# Designing a nanobody against the PH domain of UNC-112

On the PH domain of Caenorhabditis elegans UNC-112, this nanobody covers several strands and their adjoining loops, a surface of hydrophobic side chains with a histidine and a few charged residues.

Target: VPELADYLKYMKPKKLAAFKGFKRAFFSFRDLYLSYHQSSSDVNSAPLGHFSLKGCEVSQDVSVGQQKYHIKLLLPTAEGMIDFILKCDSEHQYARWMAACRLASR

Starting nanobody: QVQLQESGGGLVQAGGSLRLSCAGSGRFSNFEPIAWFRQAPGKEREFVSSIYIESGLIVYRDSVKGRFTIARDNAANAVYLQMNSLKPEDTAVYYCAAINNLLDKTYWGQGTQVTVSS

Predicted complex (target, then binder):
């Protein structure tokens, strides 16, 4: 049973990025890992992504003054650091997910 | 880049077992997940099983759960699929895939034929 699970929006900027826009997915947080699936009915199937936040930088994305409820996850990869952006729909969702991400990143 | 080589396919009677191996030229830790897919004649390629090397998360297609086991070979840069209680409907070309979901890249092997006779 995941400790936290919600539909969120996310964005993975490309290195030379054309803007891709946010995508919607069902995110679940369990055992300090973040997983996401296309819908909540898919959670027993292969996730679209599954990664640890341990040691990762977690911050509020405030690069533009209209980026409310964005969480920036700076993830290491074999090809360098990648920004993974979560977009929450409310202050309540943002507070819960930011707290979870920060706890997992320690 | 990684190059993948499958092996271990063959002909086996129903109820029998086979072990497929996927050997990689690059480090599997740079990819998550490592997965097996299969494709029967006239059908779409379908997911069979996957393993996330770092977390140990394993996923199986429902129809193979309890019969197939995916695991990492500790002695080599390889992942294998142990296939027990094989059925004729498991007949397919099996493909190994190394997937990088953060970079949206997938590397495929050439495939190995598995044929299960009734």
């Amino acid at each position: 049973v995941p400790e936290l699970a919600d539909y969120l929006k996310y964005m993975k900027p490309k290195k030379l990025a054309a803007f891709k826009g946010f995508k919607r997915a069902f995110f679940s947080f369990r055992d300090l890992y973040l997983s996401y699936h296309q819908s909540s009915s898919d959670v027993n199937s292969a996730p679209l992504g599954h990664f640890s936040l341990k040691g990762c930088e977690v911050s509020q994305d405030v690069s533009v003054g209209q980026q409310k409820y964005h969480i920036k996850l700076l993830l290491p990869t074999a090809e360098g650091m990648i920004d993974f952006i979560l977009k929450c729909d409310s202050e309540h969702q943002y507070a819960r997910w930011m707290a979870a991400c920060r706890l997992a990143s320690r | 880049q990684v190059q993948l080589q499958e092996s271990g396919g063959g002909l086996v009677q129903a109820g029998g077992s086979l072990r497929l191996s996927c050997a990689g030229s690059g480090r599997f830790s740079n990819f998550e997940p490592i997965a097996w897919f299969r494709q029967a004649p006239g059908k779409e390629r379908e997911f069979v099983s996957s393993i996330y090397i770092e977390s140990g998360l394993i996923v199986y297609r429902d129809s193979v759960k309890g019969r197939f086991t995916i695991a990492r070979d500790n002695a080599a840069n390889a992942v294998y699929l142990q296939m027990n209680s094989l059925k004729p409907e498991d007949t397919a070309v099996y493909y190994c895939a190394a997937i990088n979901n953060l970079l949206d890249k997938t590397y495929w092997g050439q495939g190995t034929q598995v044929t299960v006779s009734s």

Numbering is sequential along each chain. All structures and outcomes here are computed from models of the interface rather than measured. Each variant carries mutations in the nanobody and is compared with the parent sequence, the best design up to that point.

## Y52E/S55G/L57E/L103M

What follows from Y52E/S55G/L57E/L103M? Predicted binding is greatly reduced, and no reliable pose emerges. In the parent, CDR2 residues Y52, S55 and L57 surround target H50, while CDR3 L103 meets target E79. Glutamates and glycine probably enclose the histidine poorly, though no mutation is isolated.

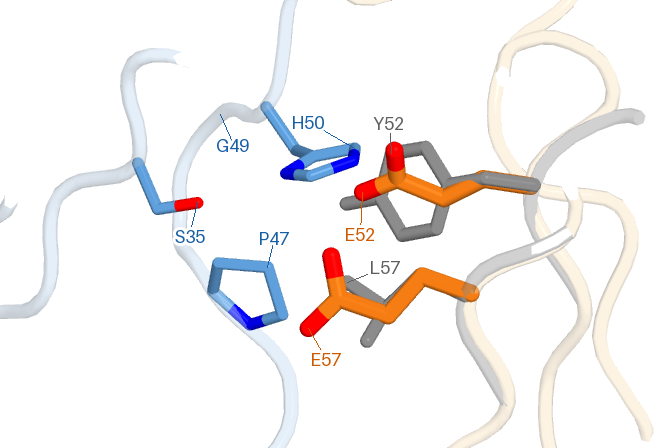
Y52E/L57E, overlaid on the parent's pose near target P47 and H50, with old side chains gray, new ones orange and target residues blue. These views use one predicted model apiece and draw its polar contacts as dashes; only those that persist from model to model count as bonds in the text.

## N30D/V59L

How does N30D/V59L fare? It is predicted to impair binding. CDR1 position 30 loses its contact with target A78. In CDR2, valine touches target S45 and A46, whereas the longer leucine keeps only A46. Either loss could matter.

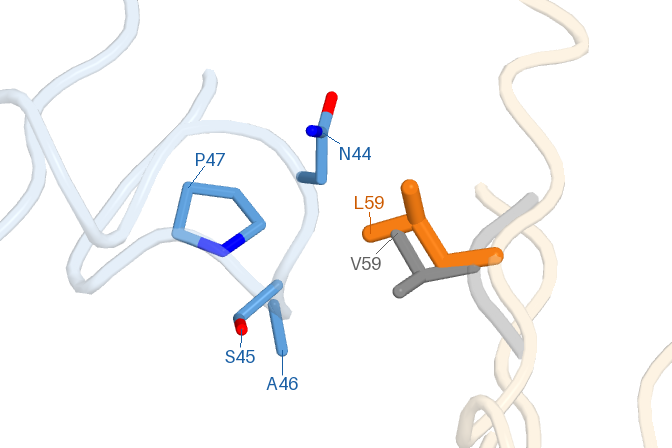
V59L beside target S45 and A46.

## N101G/L102T

What does N101G/L102T do in CDR3? Predicted binding falls sharply, and the complex cannot be modelled with confidence. Parent N101 hydrogen-bonds to target K12 and the L48 backbone, and L102 rests on target F51, L75 and F84. A flexible glycine and a short, polar threonine plausibly suit this greasy patch less well.

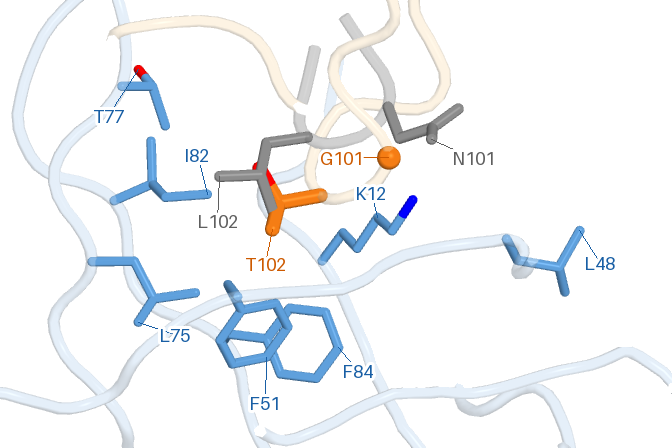
N101G/L102T near target K12, L48, F51, L75 and F84.

## E32Y/Y52F

Where does E32Y/Y52F lead? Predicted binding is reduced. CDR1 Y32 gains a hydrogen bond to target E79, and F52 adds target G49 to its P47 and H50 contacts. However, binder K105 loses its salt bridge to E79 and L102 leaves target F51, which may outweigh the gains.

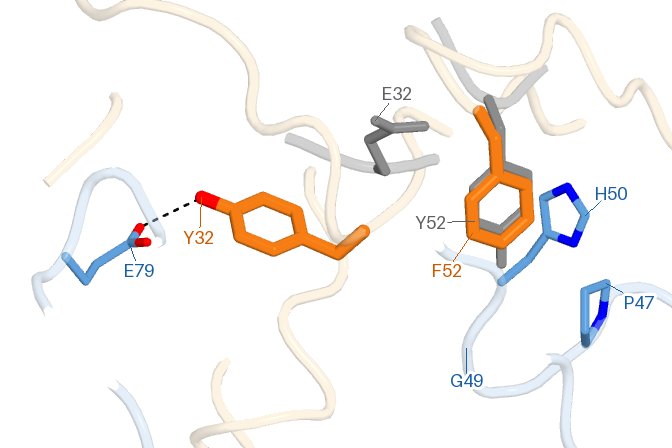
E32Y/Y52F with target P47, G49, H50 and E79.

## Y52W/L102I

What is the effect of Y52W/L102I? The pair is predicted to impair binding. Tryptophan stays on target P47 and H50 and adds a hydrogen bond to the H50 backbone. Isoleucine trades target F84 for I82, so its branched shape may fit less well, but the contacts give no clear cause.

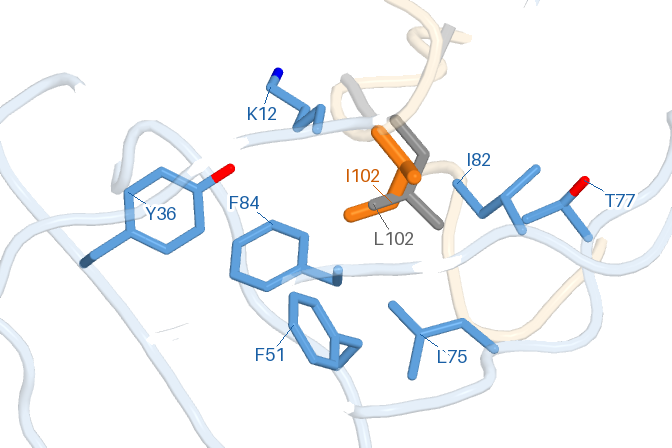
L102I among target F51, L75, I82 and F84.

## V59S/N101D

What comes of V59S/N101D? Predicted binding is improved, and this variant becomes the parent sequence. Serine keeps target A46 but releases S45. D101 retains the backbone hydrogen bond to target K12 and exchanges its bond to L48 for packing against G49. A small polar residue may suit the loop around A46, though the credit cannot be divided.

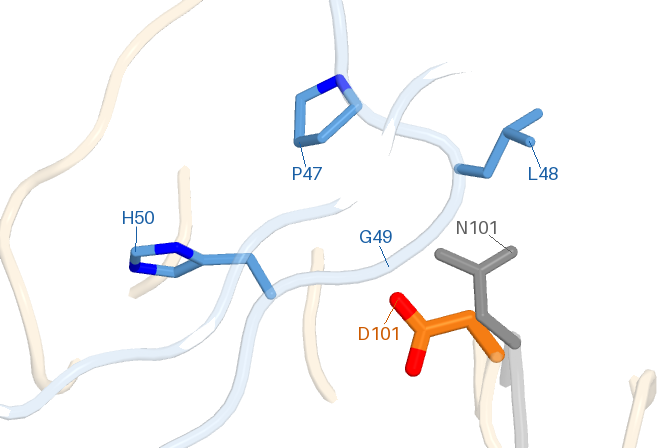
N101D beside target L48 and G49.

## N30S/F31Y/D101F/Y107N

How does N30S/F31Y/D101F/Y107N compare? It is predicted to improve binding and is carried forward as the parent sequence. In CDR1, where F31 had no stable contact, Y31 lies against target F51, L75 and T77 and hydrogen-bonds to the P76 backbone. F101 keeps the backbone bond to target K12 and spreads across G49, H50 and F51.

Binder L102 gives up some packing, while positions 30 and 107 make little contact before or after. The two rings covering hydrophobic surface are the likeliest explanation, although neither is tested alone.

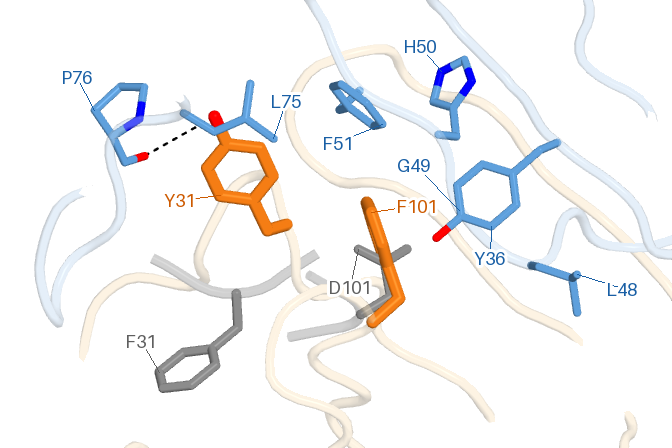
F31Y/D101F against target G49, H50, F51, L75 and P76.

## Y31D/Y52F/S59V/F101N

What happens with Y31D/Y52F/S59V/F101N? Predicted binding drops steeply. D31 only grazes target P76, and N101 returns to target L48, leaving G49, H50 and F51. F52 keeps tyrosine's contacts and V59 regains target S45. Replacing the rings at 31 and 101 with small polar groups probably accounts for much of the loss.

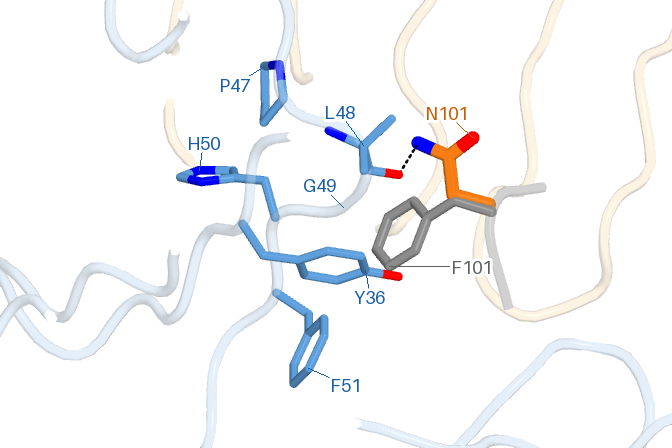
F101N near target L48, G49, H50 and F51.

## S55G/L103R

What does S55G/L103R bring? It is predicted to impair binding severely, with no dependable pose. Glycine removes the serine that touches target Y33 and hydrogen-bonds to H50, while arginine puts a charge where leucine meets target I82. Either could be responsible.

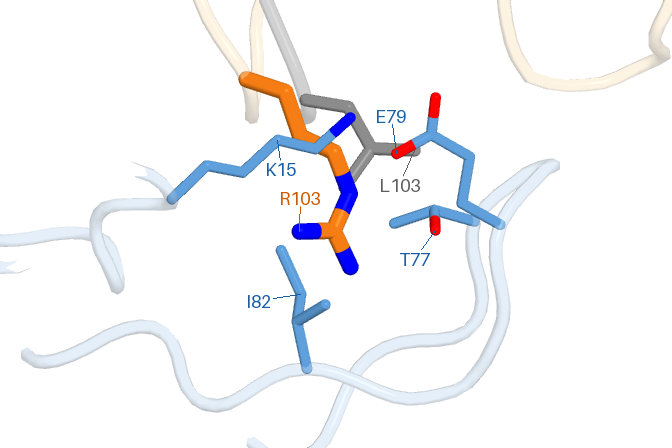
L103R near target T77, E79 and I82.

## L102E/L103N/D104E/K105R

How does CDR3 respond to L102E/L103N/D104E/K105R? Predicted binding is much reduced, and the placement becomes uncertain. The parent's leucines cover target L75, I82 and F84, D104 pairs with target K12, and K105 brushes target E79. Since the mutations at 104 and 105 preserve charge, the polar replacements for leucine are the stronger suspects.

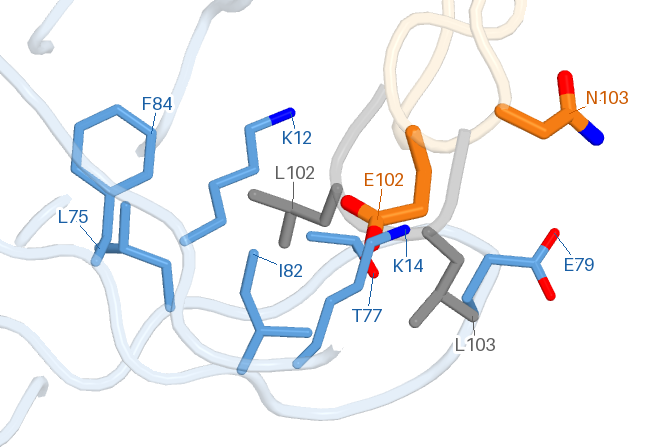
L102E/L103N near target L75, I82 and F84.

## S30N/Y31D/Y52F/L57V

What results from S30N/Y31D/Y52F/L57V? The variant is predicted to impair binding greatly. Aspartate at 31 makes only glancing contacts, and the shorter V57 loses target P47. N30 has no stable partner, while F52 packs as before. Binder F101 also leaves target F51, suggesting that thinner hydrophobic cover is the problem.

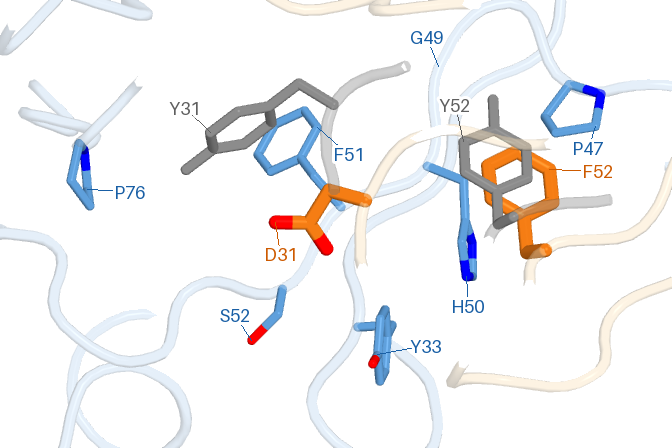
Y31D/Y52F with target P47, H50, F51 and P76.

## S50D/D104S

What difference does S50D/D104S make? Predicted binding is essentially unchanged, and the parent stays. CDR2 position 50 skims target A46 with either residue. S104 replaces the salt bridge to target K12 with a hydrogen bond, so a neutral polar partner may be enough here.

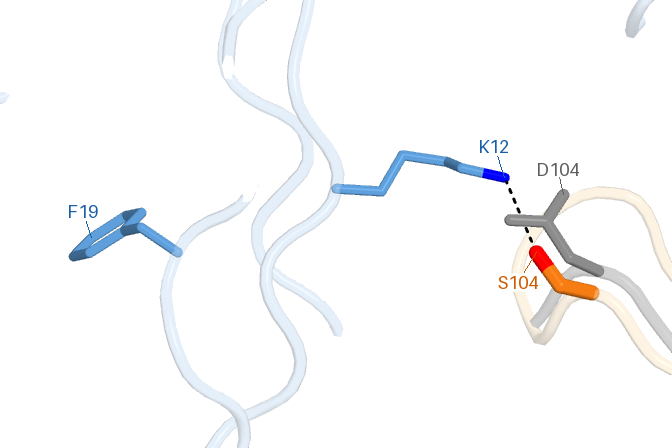
D104S beside target K12 and F19.

## S30Y/Y31M/Y52K/L57S

How does S30Y/Y31M/Y52K/L57S turn out? Predicted binding is far weaker, and the model offers no trustworthy pose. Position 30 is peripheral in the parent, but the other mutations remove the ring on target F51 and L75 and put lysine and serine where tyrosine and leucine cover target P47 and H50. That lost packing is a plausible cause.

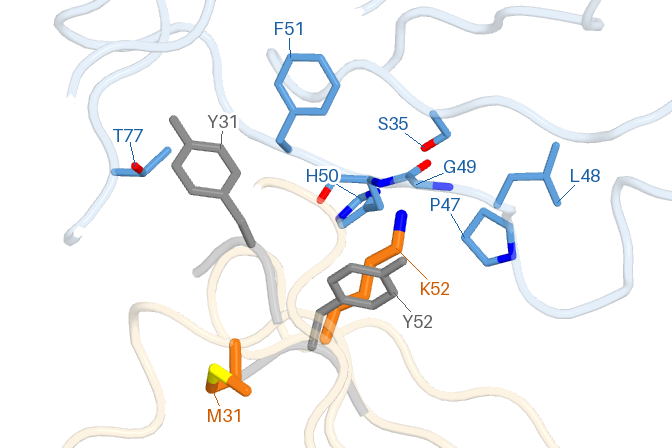
Y31M/Y52K, overlaid on the parent's pose near target P47, H50, F51 and T77.

## Y52W/L57P

What does Y52W/L57P do in CDR2? It is predicted to impair binding substantially. Both positions still touch target P47 and H50, and tryptophan adds G49, yet binder S55 loses its packing and hydrogen bond with H50. Rigid proline or the larger ring may displace the serine.

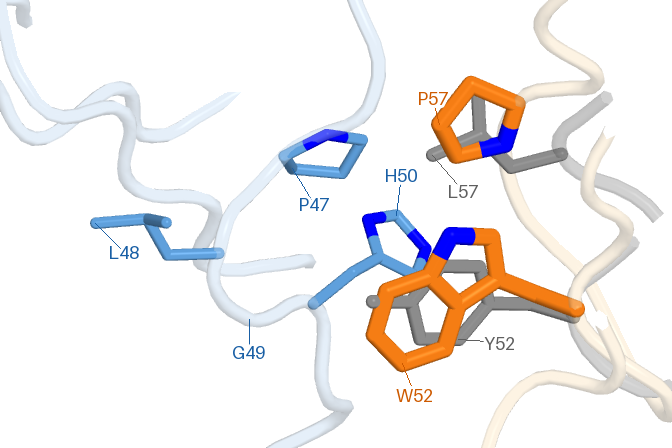
Y52W/L57P against target P47, G49 and H50.

## Y31A/E54Y

What is the outcome of Y31A/E54Y? Predicted binding is reduced. Alanine keeps none of Y31's contacts with target F51, L75, P76 and T77. CDR2 position 54 goes from brushing target Y33 to having no stable partner. The new tyrosine thus seems unable to make up for the one removed.

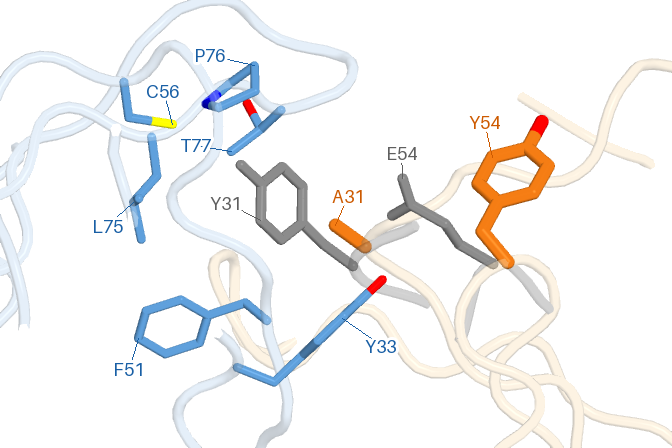
Y31A/E54Y with target Y33, F51, L75, P76 and T77.

## S30F/S55T

Where does S30F/S55T leave the design? This pair is predicted to impair binding. Threonine preserves serine's contacts with target Y33 and H50, hydrogen bond included. F30 finds no lasting partner, and neighboring Y31 loses target L75, so bulk at 30 may disturb CDR1.

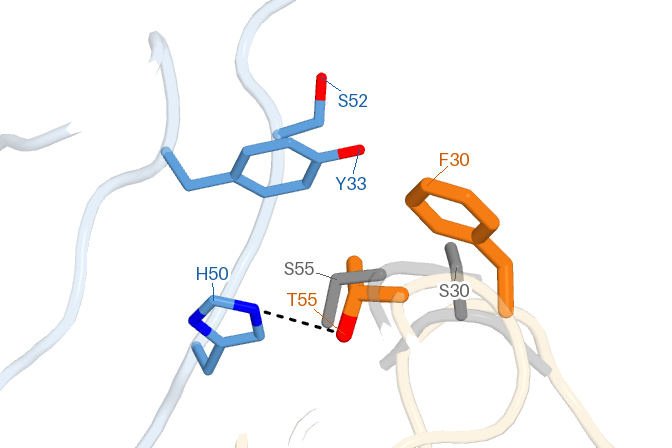
S30F/S55T near target Y33, H50 and S52.

## L57Q/D104S

What follows from L57Q/D104S? Predicted binding is sharply reduced. Glutamine keeps target H50 but loses P47, and S104 now barely reaches target K12. Because D104S is tolerated alongside S50D, the loss of leucine's nonpolar packing is the likelier cause, though the weaker lysine contact may contribute.

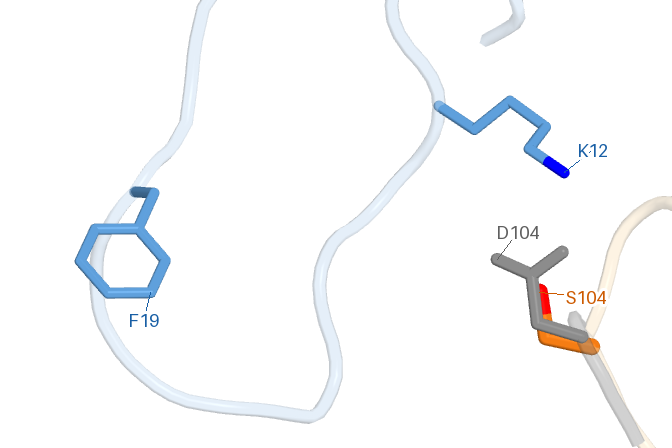
D104S near target K12 and F19.

## S30Y/D104E

How does S30Y/D104E perform? Predicted binding is reduced. Glutamate retains the salt bridge to target K12, and Y30, like serine, only brushes target H50. Binder Y31, however, loses target T77 and its hydrogen bond to the P76 backbone. A ring at 30 may again be unsettling its neighbor.

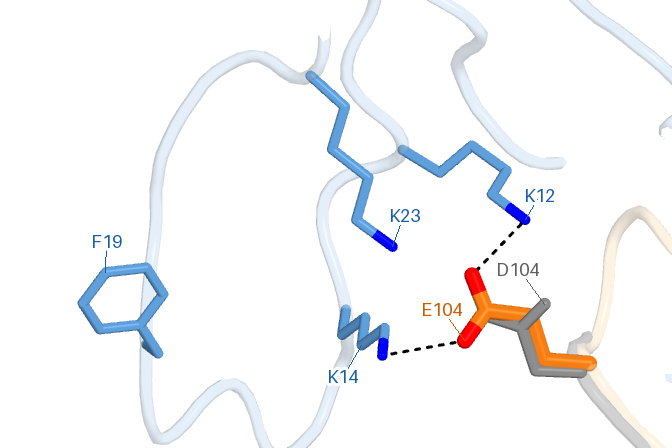
D104E with target K12, K14, F19 and K23.

## S59N/K105S

What does S59N/K105S change? Predicted binding holds about level, so the parent is kept. N59 stays on target A46 and adds a hydrogen bond to the S45 backbone, while S105 gives up a faint contact with target E79. Both positions appear to tolerate small polar residues.

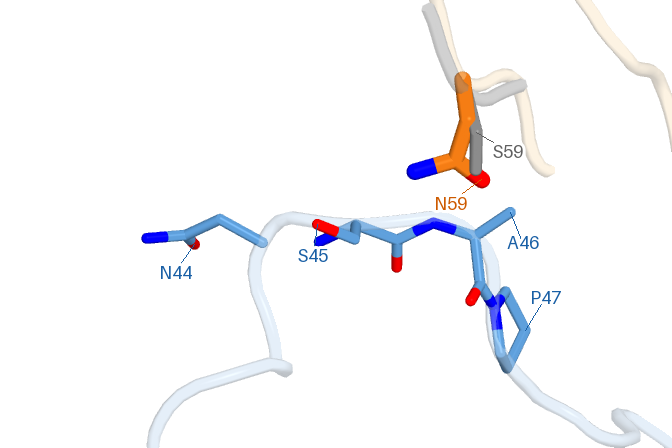
S59N beside target S45 and A46.

## What this target wants from a binder

The best design carries N30S/F31Y/V59S/N101F/Y107N. It has a confidently modelled interface and better predicted binding than the starting nanobody.

Final nanobody: QVQLQESGGGLVQAGGSLRLSCAGSGRFSSYEPIAWFRQAPGKEREFVSSIYIESGLISYRDSVKGRFTIARDNAANAVYLQMNSLKPEDTAVYYCAAINFLLDKTNWGQGTQVTVSS

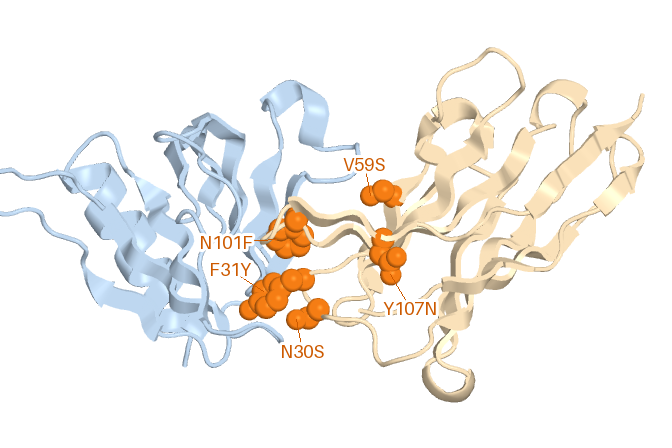
The final complex, with the target pale blue, the binder pale orange and side chains that differ from the start as orange spheres.

The predictions favor aromatic and aliphatic cover over target F51, L75, I82 and F84. Binder Y31 provides a ring and a hydrogen bond to the target P76 backbone, F101 lies across target G49, H50 and F51, and L102 and L103 complete the patch. Around target P47 and H50, they favor tyrosine at binder position 52, leucine at 57 and a small hydroxyl side chain at 55.

At the edges, the models prefer a small residue at binder position 30, a small polar one at 59 and a polar partner for target K12 at 104, where aspartate serves. They disfavor small or charged replacements for the packing residues, glycine at 55, proline at 57 and rings at 30. Because the mutations always come in groups, these preferences remain inferences, and actual binding is untested.